# Mutations in a minibinder against a catechol 2,3-dioxygenase-like enzyme

The target was a bacterial catechol 2,3-dioxygenase-like lactoylglutathione lyase family enzyme.

Target sequence: MPQSLFLVTLVVDDYDRAKAFYCEALGFECLQDELQPEGKRWVVVKPKDGDGAAFLLAQAANEAQRAAIGNQTGGRVAFFLKTDNFARDHAAILAAGIRFQEEPRHEVYGTVAVFADPYGNTFDLIEHAAG

Starting binder sequence: GRRRRRRMTAEEEEEEEEVVELIEEFLELLEKYEGDFEYYIELLAKNIYNYYKGRGEYTLKDLKQAVKALIELAKQEAAQ

All structures and outcomes were computational predictions, and none was confirmed by experiment.

## Tyrosine in place of Leu70, threonine in place of Gln76

On binder helix 3, Leu70 lay against target Ala91, and Gln76 hydrogen-bonded to target Asn85. With both mutations made, binding was predicted to be much poorer than for the starting design. No reliable binding mode emerged; crowding by tyrosine or loss of the hydrogen bond could have been responsible.

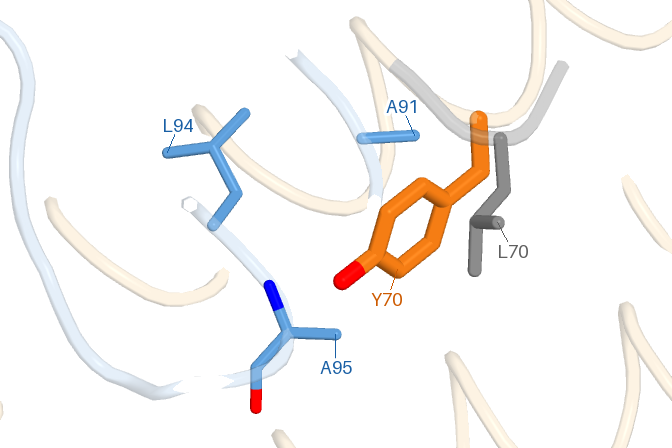
Tyrosine (orange) in place of binder Leu70 (gray), with target Ala91, Leu94 and Ala95 in blue. Throughout, dashed lines are the polar contacts of just the one model drawn; a bond that most other predictions lack is treated as absent in the text.

## Lysine in place of Asn47

Asn47, on binder helix 2, hydrogen-bonded to the backbone of target Ala95. Relative to the running best, lysine greatly weakened the predicted association. The binder could not be placed with confidence, suggesting that a long, charged side chain substituted poorly for the short amide.

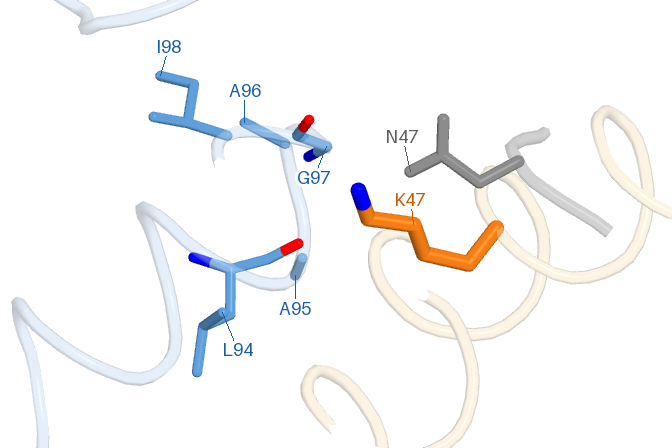
Lysine in place of binder Asn47, overlaid on the earlier pose beside target Leu94 through Ile98.

## Leucine in place of Asn47, tyrosine in place of Gln76

The binder's original amides hydrogen-bonded to target Ala95 and Asn85, respectively. Versus the running best, this mutant was predicted to be the weaker binder. Leu47 rested on target Ala95, and Tyr76 on target Asn85 and Ala87. Binder Asn50 gained a hydrogen bond to the target Ala95 backbone, while binder Tyr40 left target Ala91 and Ala92. The new contacts apparently did not repay those lost.

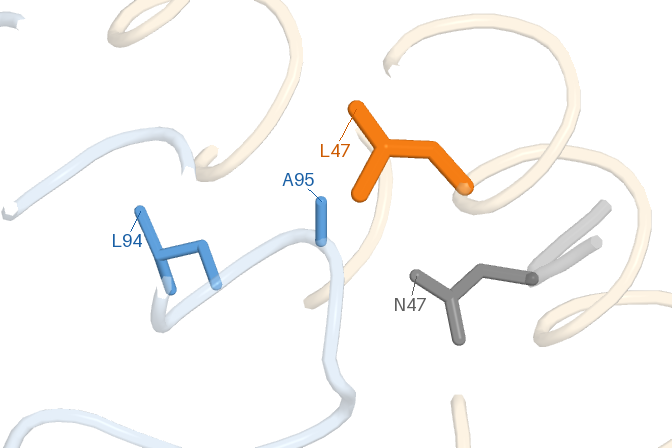
Leucine in place of binder Asn47, in the new pose with target Leu94 and Ala95.

## Phenylalanine in place of Tyr58, glutamate in place of Lys75

Binder loop residue Tyr58 lay against target Gly97, whereas Lys75 on helix 3 had no persistent target contact. The mutant was predicted to bind better and became the running best, carrying both mutations forward. Phe58 still met target Gly97, and Glu75 made no lasting contact, so the contacts did not explain the gain. Removing a partly buried hydroxyl or changing the surface charge might have helped, but neither mutation was tested alone.

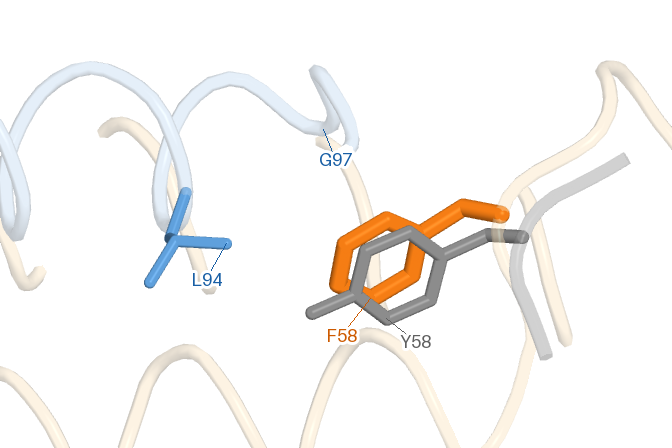
Phenylalanine in place of binder Tyr58, with target Leu94 and Gly97.

## Arginine in place of Asn47, tyrosine in place of Phe58

Binder Asn47 bonded to the target Ala95 backbone, and Phe58 covered target Gly97. With these mutations, binding was expected to be far poorer. No dependable complex was obtained. The resemblance to the Lys47 mutant pointed to arginine, although the restored hydroxyl may have contributed.

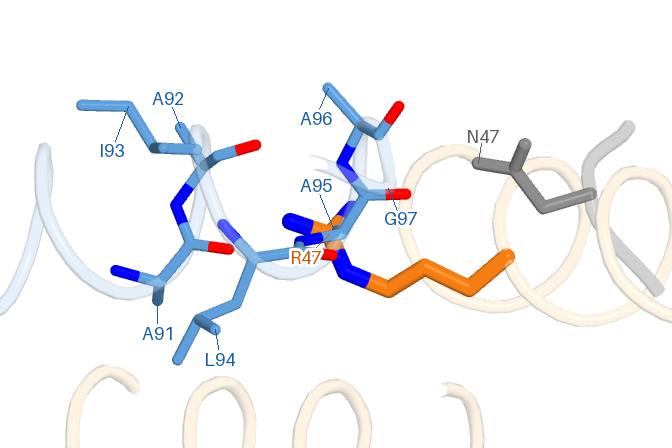
Arginine in place of binder Asn47, overlaid on the earlier pose beside target Ala91 through Gly97.

## Tyrosine in place of Asn47

This mutation exchanged the binder amide that bonded to target Ala95 for an aromatic ring. Relative to the running best, it sharply weakened the modelled association. Tyr47 met target Leu94 and Ala95 in a shifted pose. Binder Asn50 and Tyr51 gained contacts along target Ala95 to Gly97, but binder Tyr40 and Leu43 lost packing against the target helix. The ring probably could not fit without displacing helix 2.

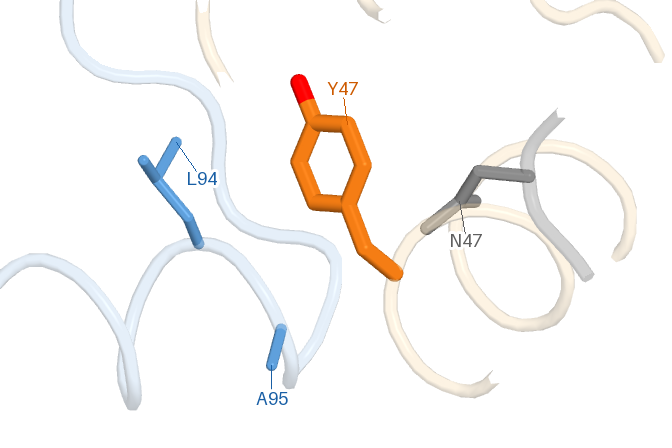
Tyrosine in place of binder Asn47, in the new pose with target Leu94 and Ala95.

## Arginine in place of Leu44

Leu44, on binder helix 2, touched target Ala95. Versus the running best, the arginine mutant was predicted to be much the weaker binder. Its position on the target was uncertain, perhaps because a long, charged side chain could not reproduce leucine's fit against a methyl group.

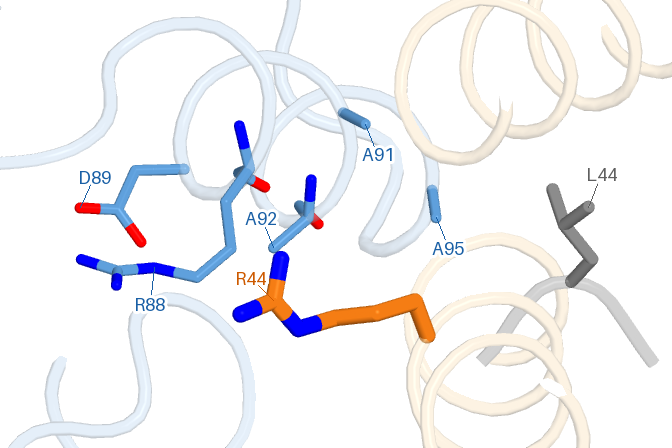
Arginine in place of binder Leu44, overlaid on the earlier pose near target Ala91, Ala92 and Ala95.

## Alanine in place of Tyr40, asparagine in place of Leu70

Tyr40 on binder helix 2 covered target Ala91 and Ala92, and binder Leu70 also met Ala91. The mutant was computed to bind far worse. It had no well-defined pose, plausibly because both mutations withdrew nonpolar surface from these alanines.

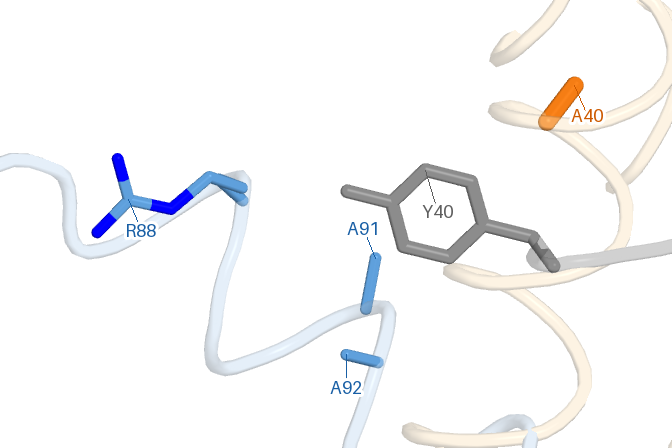
Alanine in place of binder Tyr40, overlaid on the earlier pose with target Arg88, Ala91 and Ala92.

## Tryptophan in place of Glu57, tyrosine in place of Ala69

The backbone of binder loop residue Glu57 hydrogen-bonded to target Arg99, and Ala69 on helix 3 faced target Ala91. With both aromatics introduced, predicted binding was much poorer. No trustworthy arrangement was found. Since a backbone bond can survive substitution, crowding at position 69 seemed the likelier cause, though it was not isolated.

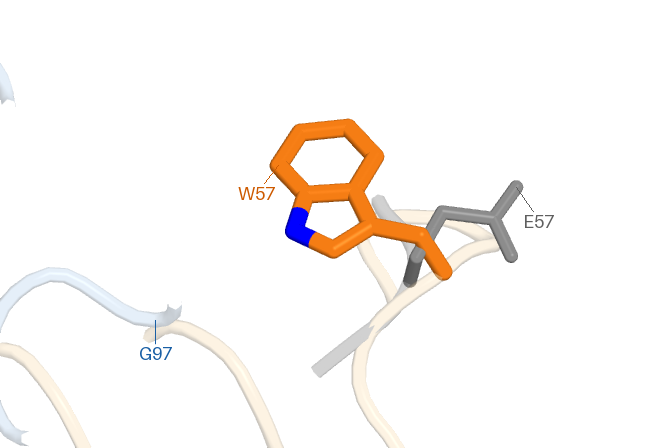
Tryptophan in place of binder Glu57, overlaid on the earlier pose near target Gly97.

## Valine in place of Leu44

Binder Leu44, in contact with target Ala95, was shortened but kept nonpolar. Relative to the running best, valine greatly weakened the predicted association. As with arginine, the binder was not reliably docked. Hydrophobicity alone seemed insufficient; leucine's reach, shape or preference for helices may have mattered.

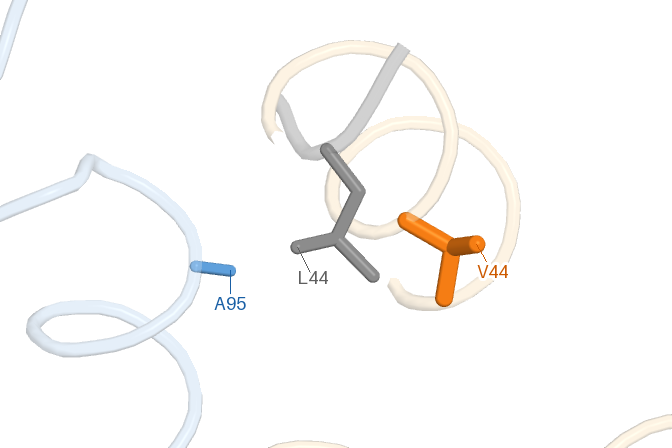
Valine in place of binder Leu44, overlaid on the earlier pose with target Ala95.

## Glutamine in place of Ala66, phenylalanine in place of Leu73

On binder helix 3, Ala66 abutted target Leu94, and Leu73 lay across target Ala87 and Arg88. Versus the running best, this mutant was expected to be a far weaker binder. Its binding mode was unresolved; either larger side chain might have held the helices apart.

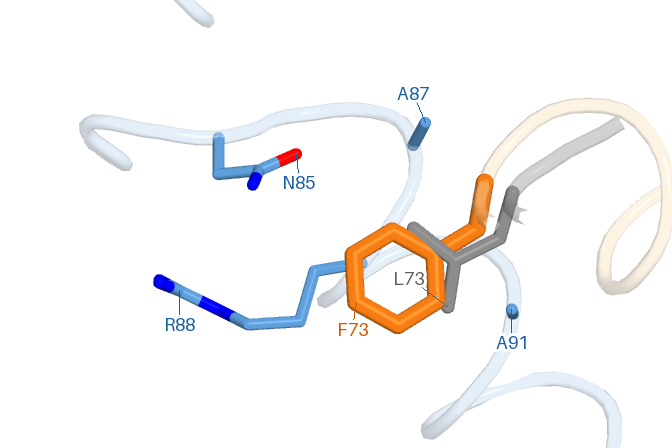
Phenylalanine in place of binder Leu73, with target Asn85, Ala87, Arg88 and Ala91.

## Methionine in place of Tyr40, lysine in place of Ile41

Binder Tyr40 contacted target Ala91 and Ala92, while its neighbour Ile41 had no consistent target contact. The mutant was predicted to bind much worse. Neither new residue steadily engaged the target, and the binder shifted. Its Lys46 and Asn47 gained packing around target Ala95, while Leu43 left target Ala96 and Leu44 left target Ala95. Losing the ring or disturbing the binder's own packing could have caused this.

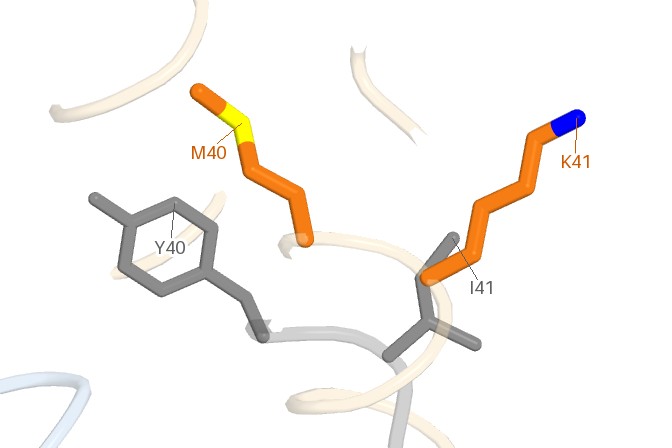
Methionine and lysine in place of binder Tyr40 and Ile41, in the new pose with no target residue close enough to draw.

## Methionine in place of Gln65

In the running best, Gln65 on binder helix 3 only grazed target Leu94 and Glu103. With methionine there, binding was predicted to be better, and the mutation was carried forward. Met65 packed against both residues, although binder Leu70 lost contact with target Ala91. A flexible, nonpolar side chain probably suited the leucine and the aliphatic stem of the glutamate better than an amide did.

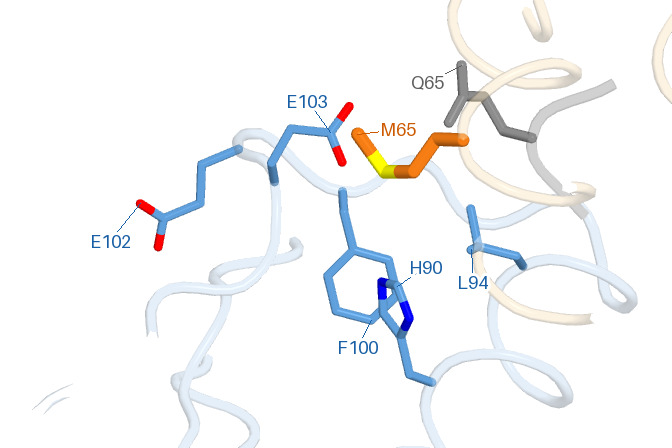
Methionine in place of binder Gln65, with target His90, Leu94, Phe100 and Glu103.

## Asparagine in place of Lys46, phenylalanine in place of Asn47

Both binder helix 2 residues now rested on target Ala95, with Asn47 also bonding to its backbone. Relative to the running best, the pair severely weakened the computed association. Asn46 scarcely reached target Ala95, while Phe47 contacted it and Leu94. Binder Leu43 lost target Ala95, and binder Glu57 lost its bond to target Arg99. As with tyrosine, the ring's packing may not have compensated for the missing amide.

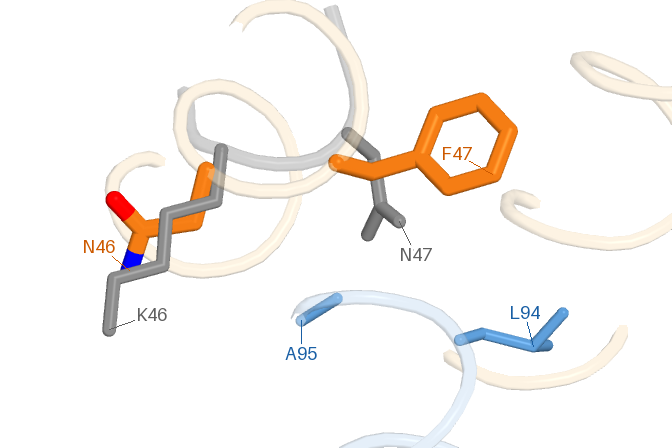
Asparagine and phenylalanine in place of binder Lys46 and Asn47, with target Leu94 and Ala95.

## Asparagine in place of Gly56

Gly56, in the binder loop, had no regular target contact. Versus the running best, the mutant was predicted to be about an equally good binder, and it was not retained. Asn56 hydrogen-bonded to the target Gly97 backbone, and binder Phe58 and Ala69 reached target Arg99 and His90, respectively. Loss of the bond between binder Glu57 and target Arg99 possibly offset these gains.

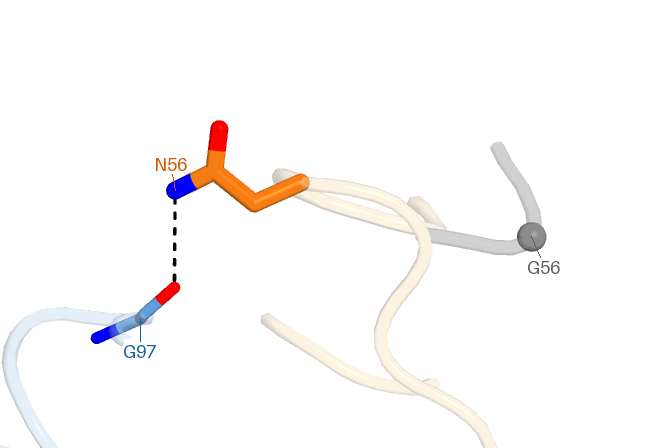
Asparagine in place of binder Gly56, in the new pose with target Gly97.

## Aspartate in place of Asn47, threonine in place of Ala66

Binder Asn47 bonded to the target Ala95 backbone, and Ala66 adjoined target Leu94. The mutant was modelled as binding far worse, with no credible pose. Charged aspartate cannot donate a hydrogen bond to a backbone carbonyl, and threonine adds branched bulk; either might have disrupted the fit.

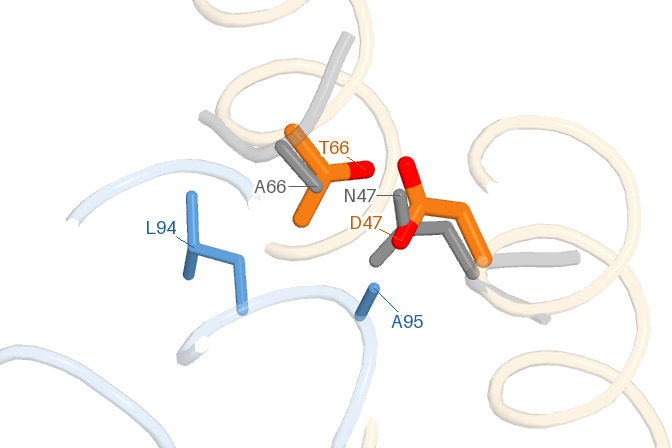
Aspartate and threonine in place of binder Asn47 and Ala66, with target Leu94 and Ala95.

## Valine in place of Ala69

Binder Ala69 sat against target Ala91. With valine substituted, binding was expected to be much poorer. Val69 touched target Ala87, His90 and Ala91, and binder Asn47 and Met65 also gained packing, but Asn47 lost its hydrogen bond to target Ala95. The added bulk probably acted as a wedge, disturbing a bond made from the neighbouring helix.

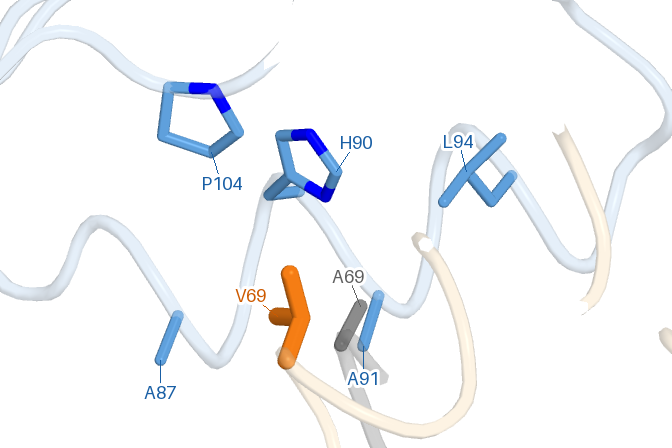
Valine in place of binder Ala69, with target Ala87, His90, Ala91 and Leu94.

## Tyrosine in place of Asn47, histidine in place of Leu73

Binder Asn47 bonded to target Ala95, and Leu73 covered target Ala87 and Arg88. Relative to the running best, these mutations greatly weakened the predicted association. No convincing complex formed. Tyr47 had already been unfavourable alone, so the effect of histidine remained unclear.

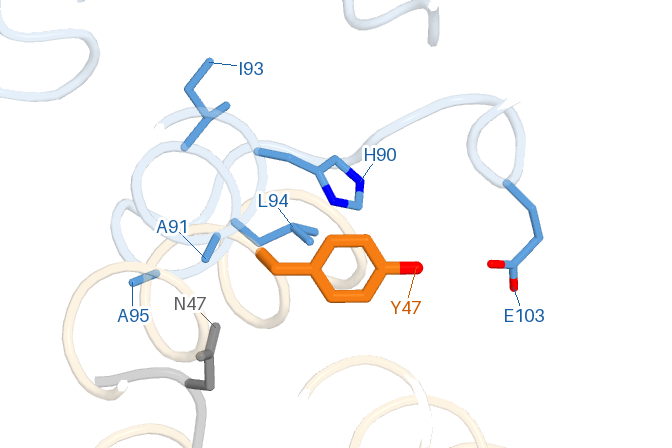
Tyrosine in place of binder Asn47, overlaid on the earlier pose near target Ala91, Leu94 and Ala95.

## Arginine in place of Lys68, leucine in place of Gln76

On binder helix 3, Lys68 brushed target Glu103, and Gln76 hydrogen-bonded to target Asn85. Versus the running best, the mutant was predicted to be a much weaker binder. Arg68 made no stable contact, and Leu76 met target Arg88. The binder moved, bringing its Ala69 and Leu70 onto target Ala95, while Ala66 left target Leu94 and Leu73 left target Ala87. The lost hydrogen bond may have helped keep helix 3 in register.

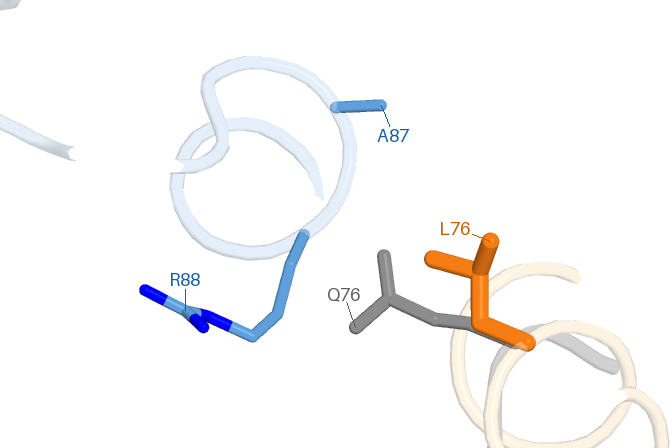
Leucine in place of binder Gln76, in the new pose with target Ala87 and Arg88.

## The final design and what the predictions favoured

The best design carried phenylalanine in place of Tyr58, methionine in place of Gln65 and glutamate in place of Lys75. Its interface was modelled with confidence, and its predicted binding far exceeded that of the starting design.

Final binder sequence: GRRRRRRMTAEEEEEEEEVVELIEEFLELLEKYEGDFEYYIELLAKNIYNYYKGRGEFTLKDLKMAVKALIELAEQEAAQ

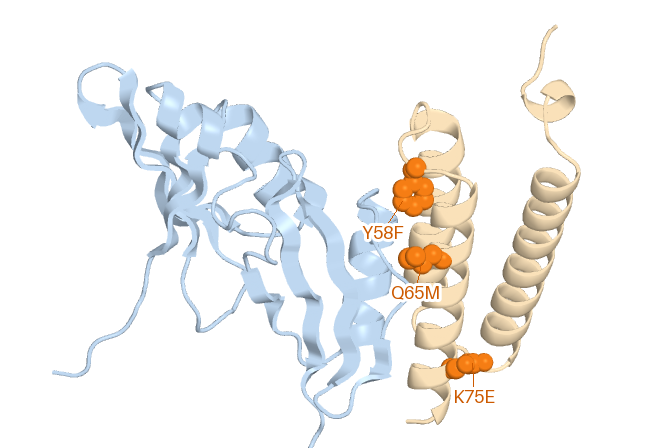
The final complex, with the target pale blue, the binder pale orange, and binder Phe58, Met65 and Glu75 as orange spheres.

The predictions favoured close nonpolar packing along the target's alanine-rich helix. Binder Leu43 met target Ala95, Phe58 covered target Leu94 and Gly97, and Met65 spanned target Leu94 and Glu103. Small residues were preferred at binder positions 66 and 69, facing target Leu94 and Ala91, with Leu73 over target Ala87 and Arg88.

Polar contacts framed this patch. The short amides of binder Asn47 and Asn50 bonded to the backbone near the end of the target helix, and binder Gln76 bonded to target Asn85. Target Arg99 engaged the binder's Glu57 backbone and formed a salt bridge with its Asp62.

The predictions disfavoured every mutant that replaced binder Asn47, enlarged Ala66 or Ala69, or altered Tyr40, Leu44, Leu70, Leu73 or Gln76, although among these only positions 44, 47 and 69 were mutated alone. They favoured adding flexible nonpolar contact where the fit was loose, as at position 65, and avoiding bulk that cost an existing hydrogen bond.